Side-chain requirements of a nanobody interface with a cyclophilin-like protein

A phenylalanine on one of its strands was the most distinctive residue of the site studied on a cyclophilin-like fold protein from Sedimentibacter sp. Around it lay a glutamine, a glutamate, a tryptophan and a loop rich in serine and tyrosine. All structures and outcomes described here were computed rather than measured, and real binding may differ.

The target sequence was: MQTVNIQAGDKNFTVVMYDNGSAHTIAQEMPFTLNMDDFASQEKVTKLSFDLPSTSTVVPAAINAGYIYLWSGNNLVLFYTTFSNSYSYVPIGYITDVFGLTDALGSDSVEVTFSIK

The starting binder, a 124-residue nanobody, was: QVQLVESGGGSVQAGGSLRLSCAASGSTLSDYSLAWFRQAPGKGREGVAVINGGSTYADAVKGRFTISQDNAKNTLYLQMNSLKPEDTAMYYCAALRYITAAAFRGGLLGDAYWGQGTQVTVSS

Predicted complex (target, then binder):
């Protein structure tokens, strides 16, 4: 399993990446910075600019704060709230310690930098 | 059990305005978030606006459309200003148990209740 860093503002978070084709491809494109839009005060979302391989989906019964998924090919989502779910996602990774995550992400669009570490 | 009935559609010239209404009722209505979706000819349904803690809009309508809700009357509204021909579509009221970007933007709609729709036609 590979660990990477996410930076939002001056806060850093450690992410554990899953071992699948999409997560691997995303890690190989690092470092990069995304301008992520807020959706419904629960998740930050953006469309990646690069192609991803076809990867198996899951239907997590709960979304947990700090979890990172894909939907519809290359739409990357970082959840920062916890709620019930019935939708399918490609699992990408998760933040090991979410303390301070909501404050770092803020209520609007946010630049998030992903890097190998 | 949720029932949804839309009204307020019609034909309008570009630049005009319309106000859509959705009367919502049902024993489990409180378990759902209400939203507007639309479907243009030959396209899939796409999210237009949703109330979930705040108001979320599709990029194409941001600044022109306003979603609002009157909880006393269980009525959802969509005020549509500065209408463009690209806004021509069947507009649907929807009740969704879970609101995510995947559902709203991606059309990954699981258990949802739908109205029969109201047609909006914007001529140039």
């Amino acid at each position: 399993m590979q660990t990477v860093n996410i930076q939002a503002g001056d806060k850093n978070f450690t992410v554990v990446m899953y071992d699948n084709g999409s997560a691997h491809t995303i890690a190989q494109e690092m470092p990069f910075t995304l301008n992520m839009d807020d959706f419904a005060s629960q998740e930050k979302v953006t469309k990646l600019s690069f192609d991803l391989p076809s990867t198996s989906t899951v239907v997590p019964a709960a979304i947990n704060a700090g979890y990172i998924y894909l939907w519809s090919g290359n739409n990357l989502v970082l959840f920062y709230t916890t709620f019930s779910n019935s939708y399918s996602y490609v699992p990408i990774g998760y933040i090991t310690d979410v303390f301070g995550l909501t404050d770092a992400l803020g209520s609007d669009s946010v630049e998030v930098t992903f890097s190998i570490k | 059990q949720v029932q949804l009935v839309e009204s307020g559609g019609g034909s309008v010239q570009a630049g005009g305005s319309l106000r859509l209404s959705c009367a919502a009722s049902g024993s489990t209505l409180s378990d759902y978030s209400l939203a507007w979706f639309r479907q243009a000819p030959g396209k899939g349904r796409e999210g237009v606006a949703v109330i979930n803690g705040g108001s979320t809009y599709a990029d194409a309508v941001k600044g022109r459309f306003t979603i609002s809700q009157d909880n006393a009357k269980n009525t959802l509204y969509l005020q549509m200003n500065s209408l463009k021909p690209e806004d021509t579509a069947m507009y649907y009221c929807a009740a969704l148990r879970y609101i995510t970007a995947a559902a709203f933007r991606g059309g990954l709609l699981g258990d949802a209740y739908w109205g029969q729709g109201t047609q909006v036609t914007v001529s140039s």

Numbering ran sequentially along each chain and followed no antibody scheme. The phenylalanine, target F39, met binder T56 in CDR2 and I99, A101 and F104 in CDR3, while other CDR3 residues lay against target W71, F83, Y87 and Y89. Each variant was compared with the baseline, the best design up to that point. Changes always refer to the binder.

The first variant carried N52Q and G53N in CDR2, where N52 had only grazed target A40 and Q42 and G53 had made no lasting contact. It was predicted to enhance affinity and became the baseline. Q52 hydrogen-bonded to target Q42 and N53 to the backbone of target A40, suggesting that the longer side chains reached unused polar partners. Binder Y98 also shifted from target S84, N85 and S86 to bond with Q42, and binder L96 met target Y87.

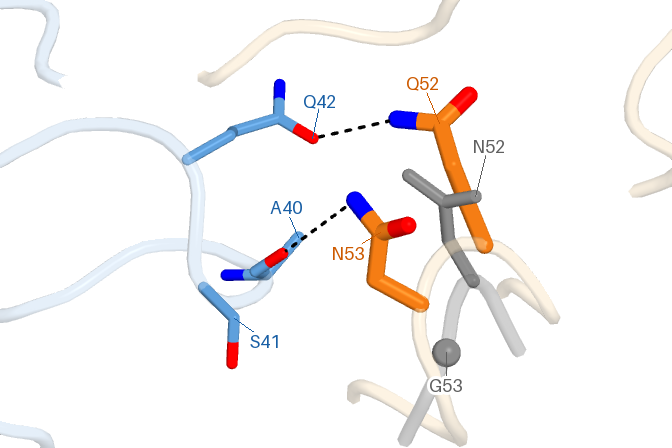
N52Q and G53N near target A40, S41 and Q42, with old side chains gray, new ones orange and target residues blue. Throughout, dashed lines are the polar contacts of just the one model drawn; only those that persist from model to model count as bonds in the text.

I99L and R105L altered CDR3, where I99 had touched target F39 and bonded through its backbone to Q42, and R105 had formed a salt bridge with target D37. The pair was expected to disfavor binding and was dropped. L99 kept the old contacts, but L105 exchanged the salt bridge for contact with target W71, and binder Y98 left Q42. The lost polar interactions may explain the decline.

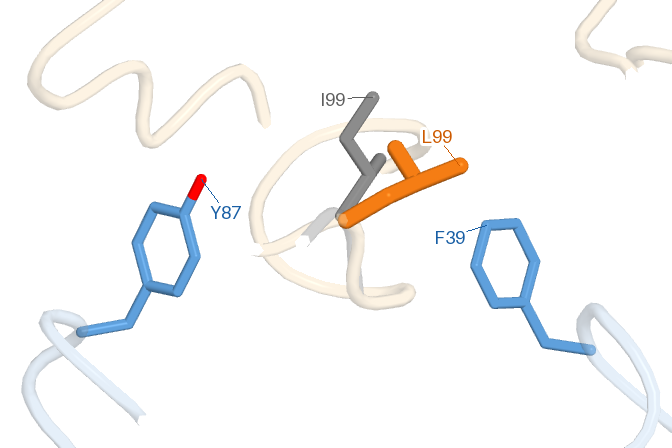
I99L beside target F39 and Y87.

T56I and T100A replaced a CDR2 threonine resting on target F39 and a CDR3 threonine that lay against target F83 and Y87 and hydrogen-bonded to Y89. The modelled outcome was a large loss of binding, and the variant was discarded. No reliable complex emerged. Alanine could not have kept the bond to Y89, although the larger isoleucine may also have contributed.

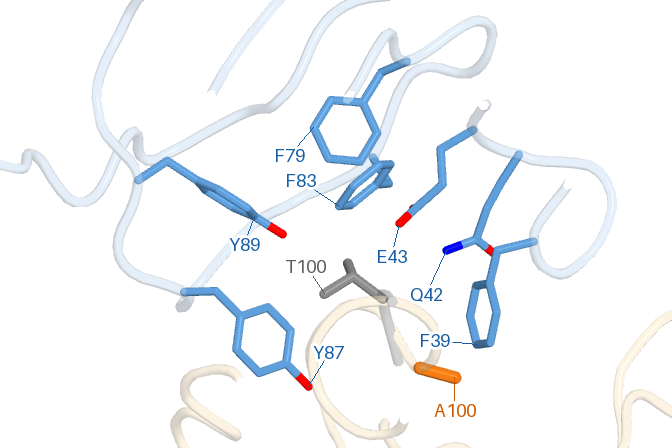
T100A overlaid on the baseline pose, near target F83, Y87 and Y89.

L96I, Y98F and T100D came together in CDR3. L96 had touched target Y87, Y98 had contacted F83 and bonded to Q42 and, by its backbone, Y87, and T100 had bonded to Y89. The variant was predicted to lower affinity sharply and was rejected. I96 scarcely reached Y87, and F98 lay against target S84 and N85 without the bond to Q42. D100 still bonded to Y89 but brought a negative charge near target E43, a probable source of repulsion.

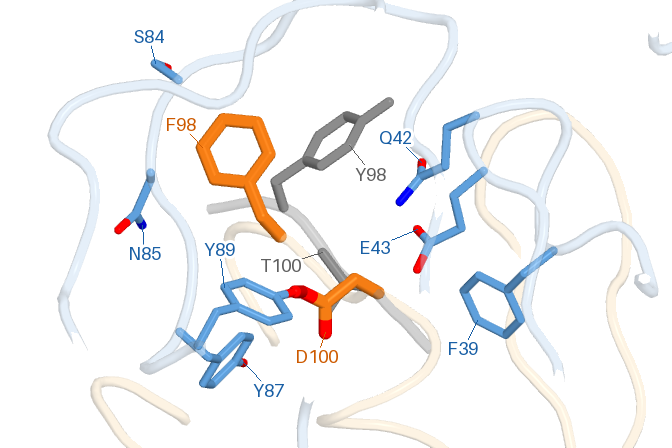
T100D and Y98F among target Q42, E43, S84, N85 and Y89.

Y98F and T100D were then made with L96 intact, replacing the hydroxyl-bearing partners of target Q42 and Y89. The pair strongly disfavored binding in the model and was not kept, so L96I was unnecessary for a large loss. F98 touched target Q42, F79, F83 and N85 but could not hydrogen-bond through its ring, while D100 again approached E43. The missing hydroxyl and the like charges remained plausible, unseparated causes.

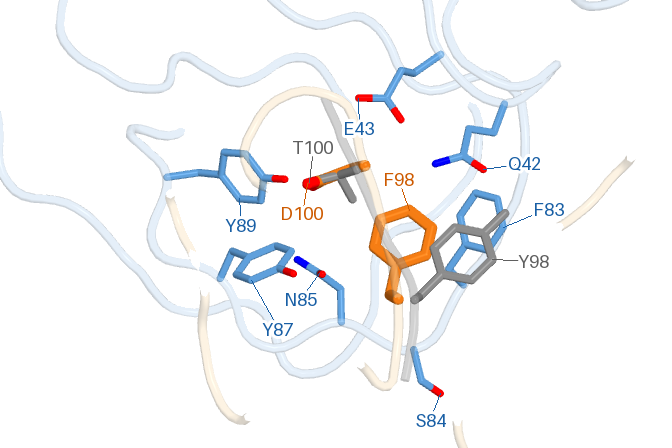
Y98F and T100D near target Q42, E43, F83 and Y89.

N53W, T100W and F104M replaced the binder's partners for the A40 backbone, Y89 and F39 of the target, respectively. The computed result was a severe loss of binding, and the baseline stood. The variant could not be placed with confidence. Tryptophan may have been too bulky where small polar residues had served, and methionine lacked a ring to set against F39.

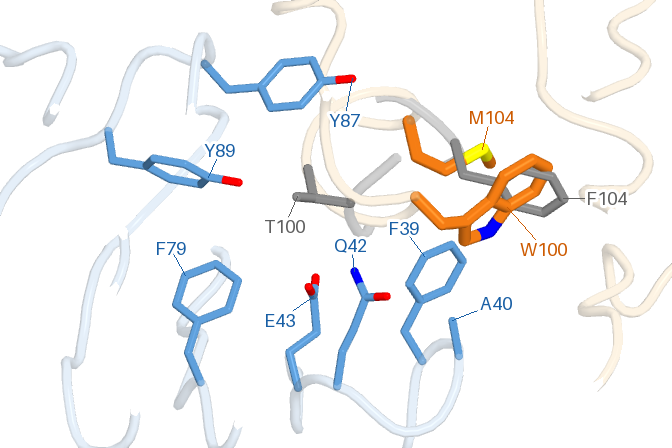
T100W and F104M overlaid on the baseline pose, near target F39, E43, Y87 and Y89.

T56S, A102P and R105P changed residues that had contacted target F39, W71 and Y89, and D37, respectively. The combination was predicted to be strongly affinity-lowering and was set aside. Its binding geometry was uncertain. Proline restricts the backbone and has no amide hydrogen, so introducing it twice may have distorted CDR3, besides removing the salt bridge.

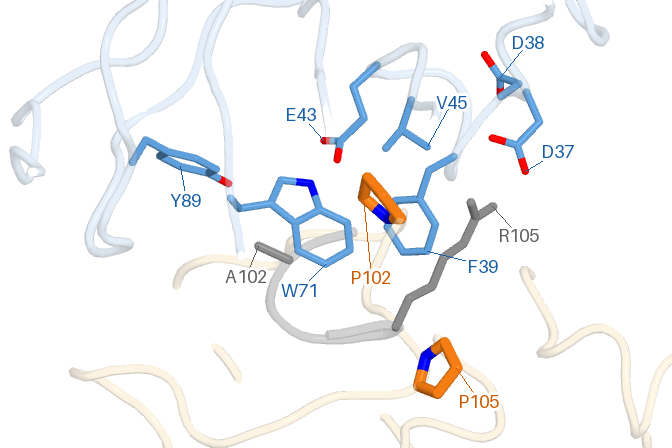
A102P and R105P overlaid on the baseline pose, near target D37, W71 and Y89.

T100V, A102L and L108F lay in CDR3, where T100 had bonded to target Y89, A102 had touched W71 and Y89, and L108 had touched W71. Together they were expected to disfavor binding heavily and were abandoned. No dependable pose was obtained. Valine kept the shape of threonine without its hydroxyl, and the larger residues may have crowded W71.

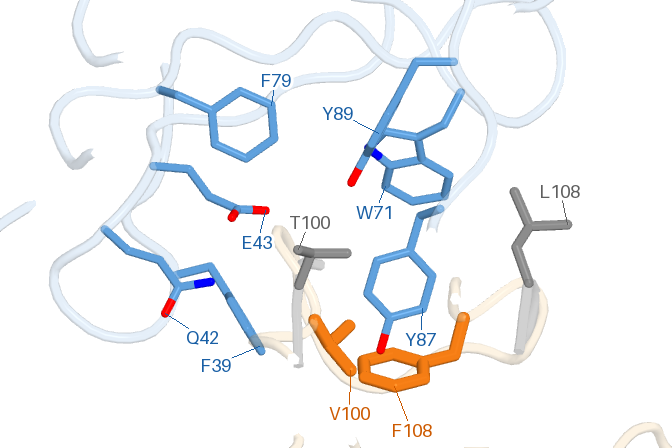
T100V and L108F overlaid on the baseline pose, near target W71, F79, Y87 and Y89.

Y98L and F104Y altered the CDR3 rings that had engaged target Q42 and F83, and F39, respectively. The predicted outcome was a large loss of binding, leaving the baseline unchanged. L98 kept F83 but lost Q42, while Y104 still met F39. Binder T100 lost its bond to target Y89, and binder L96 and L108 lost their contacts, suggesting a wider disturbance that a new bond from binder T56 to target A40 did not offset.

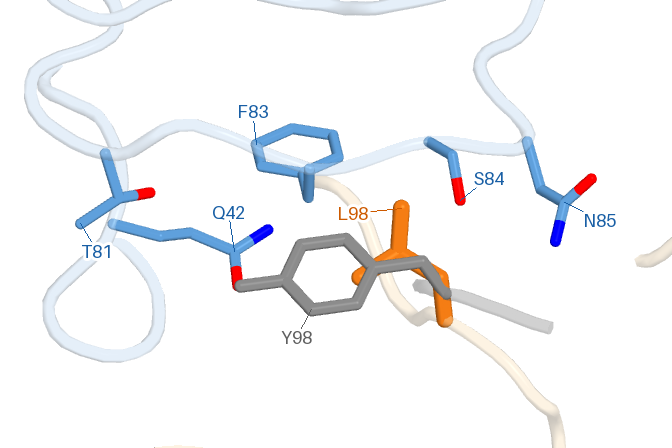
Y98L beside target Q42, T81, F83, S84 and N85.

L96W and A103F replaced CDR3 residues that had both rested against target Y87. The variant was modelled as markedly affinity-lowering and was not retained. Without a trustworthy complex, the cause could only be surmised, but the space beside Y87 may not have accommodated both rigid rings.

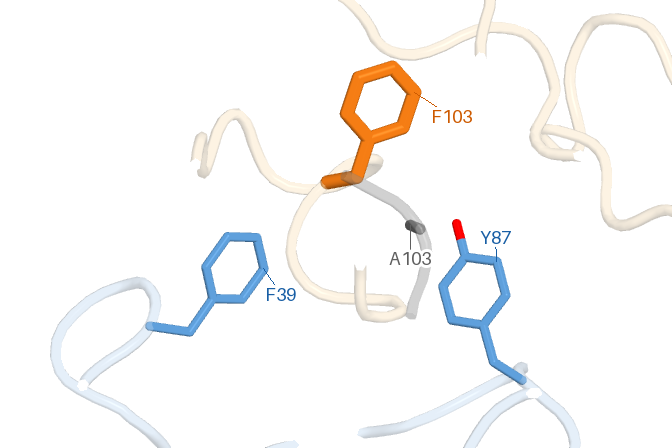
A103F near target F39 and Y87.

T100S and L109I changed the CDR3 threonine lying against target F83, Y87 and Y89 and a leucine that had brushed Y87. They were predicted to disfavor binding and were dropped. S100 kept only Y87, I109 made no persistent contact, and binder L96 and A102 lost target Y87 and Y89, respectively. The methyl group of threonine may have both filled space and oriented the hydroxyl.

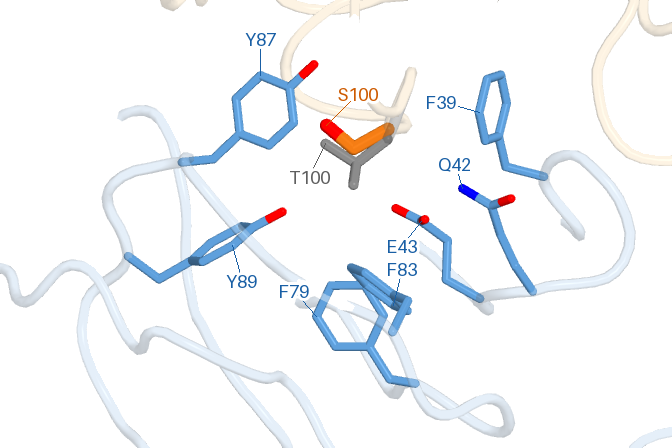
T100S among target F79, F83, Y87 and Y89.

Y98M, T100N and A102L replaced CDR3 residues that together had engaged target Q42, W71, F83, Y87 and Y89. The expected outcome was a large loss of binding, and the variant was rejected. M98 retained only F83, whereas N100 bonded to Y89 but left F83. L102 added Y87, yet binder L96 and L108 lost their contacts. Preserving the bond to Y89 was apparently insufficient when the surrounding fit changed.

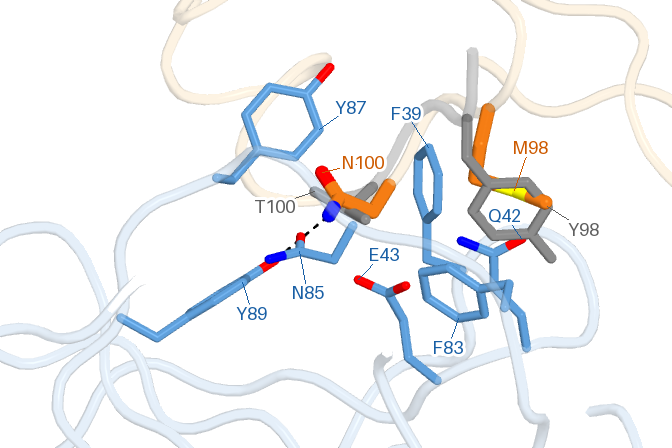
T100N and Y98M near target Q42, F83, Y87 and Y89.

Q52S and T56S in CDR2 accompanied A103M in CDR3. Q52 had bonded to target Q42, T56 had touched F39, and A103 had touched Y87. The variant was predicted to enhance affinity and became the new baseline. Those contacts persisted, while S56 added a bond to the target A40 backbone, binder N53 moved its bonding from A40 to S41 and Q42, and binder V50 reached F39. Binder Y98 lost its bond to Q42, and L96 left Y87. The smaller serines may have let CDR2 settle closer, and flexible methionine may have suited Y87, but no change was tested alone.

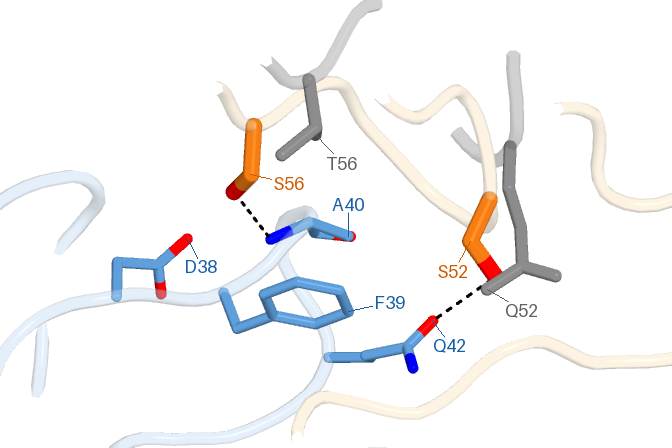
T56S and Q52S beside target D38, F39, A40 and Q42.

S55T in CDR2 was combined with R105Y and G110P in CDR3. In the new baseline, S55 had grazed target A40, R105 had rested on W71, and G110 had no stable contact. The changes had a neutral influence on predicted binding and were not adopted. T55 remained marginal, Y105 touched both F39 and W71, P110 met target S86, and binder A101 gained contact with target E43. The added contacts did not explain the unchanged result.

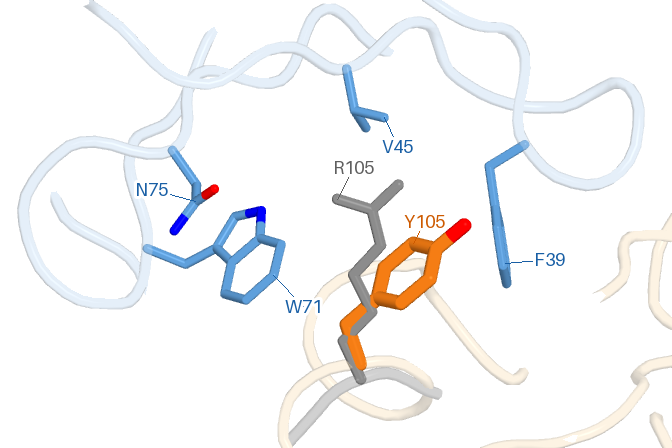
R105Y near target F39, V45, W71 and N75.

S52G, S56K and F104H replaced the serines bonded to target Q42 and A40 and the CDR3 ring against F39. The computed outcome was a steep loss of binding, and the variant was discarded. No credible arrangement was found. Glycine removed a bonding hydroxyl, lysine was probably too long for its place, and histidine offered F39 a more polar partner.

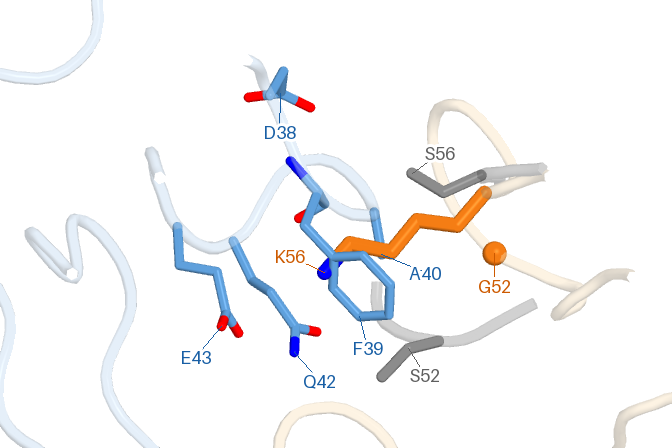
S56K and S52G overlaid on the baseline pose, near target F39, A40 and Q42.

D31S in CDR1 joined S55T and R105Y. D31 had made no regular contact, S55 had skimmed target A40, and R105 had touched W71. The variant was predicted to preserve affinity, and the baseline stayed. S31 and T55 remained peripheral, which probably explained their tolerance, while Y105 again spanned F39 and W71.

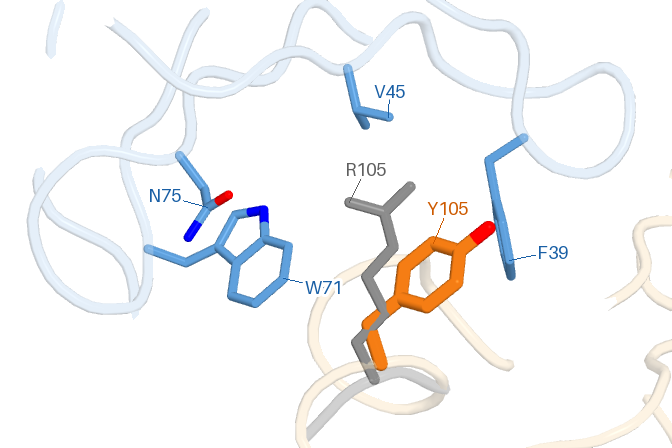
R105Y beside target F39 and W71, with V45 and N75.

R105Y and G110P were also paired alone, replacing the arginine on target W71 and the unengaged glycine. Their influence on modelled binding was neutral, and neither was kept. Y105 again added F39, while P110 only brushed S86. Tyrosine and arginine, both with flat ends, may have covered W71 comparably well.

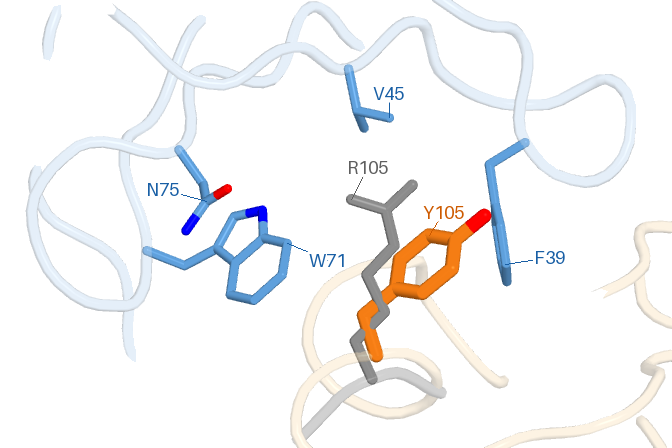
R105Y among target F39, V45, W71 and N75.

S55T and G110P changed a serine at the fringe of target A40 and the same unengaged glycine. The predicted outcome was no real change in binding, so the baseline was retained. T55 still only grazed A40, and P110 touched S86, suggesting that these edge positions contributed little.

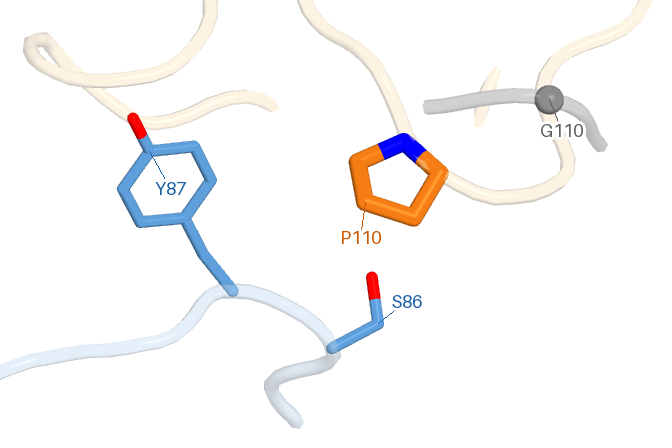
G110P beside target S86 and Y87.

The best design overall was the Q52S, T56S and A103M variant, which differed from the start by N52S, G53N, T56S and A103M. It had a confidently modelled interface and was predicted to bind far better than the starting nanobody.

Its sequence was: QVQLVESGGGSVQAGGSLRLSCAASGSTLSDYSLAWFRQAPGKGREGVAVISNGSSYADAVKGRFTISQDNAKNTLYLQMNSLKPEDTAMYYCAALRYITAAMFRGGLLGDAYWGQGTQVTVSS

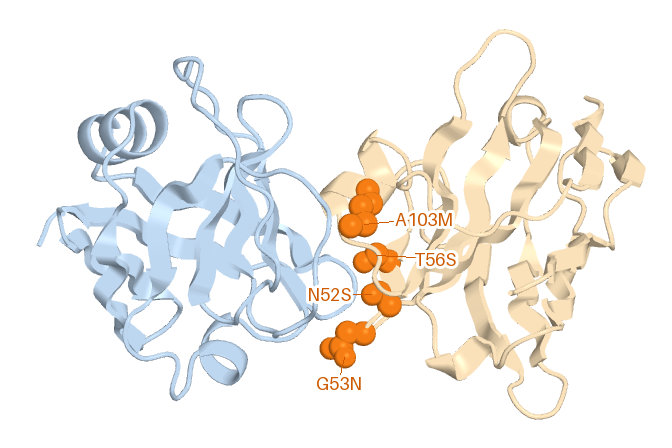
The final complex, with the target pale blue, the binder pale orange and side chains differing from the start as orange spheres.

The predictions favored a binder that paired polar CDR2 contacts with a closely fitted CDR3, although changes were always combined and individual preferences remained inferences. Target A40, S41 and Q42 were best served by small hydrogen-bonding residues, namely binder S52, N53 and S56. Target F39 favored nonpolar cover from binder V50, A101 and F104, while the backbones of I99 and A101 bonded to target Q42 and E43. The target's aromatic patch favored Y98 against F83, a small A102 against W71 and Y89, and alanine or methionine at 103 against Y87. Binder T100 lay against target F79 and F83 and bonded to Y89, and every variant replacing it or Y98 fared worse. Binder positions 31, 55 and 110 tolerated the changes tried, and 105 accepted arginine or tyrosine. The predictions argued against negative charge near target E43, prolines at binder 102 and 105 together, added bulky rings beside target Y87, and loss of the hydrogen-bonding side chains in CDR2.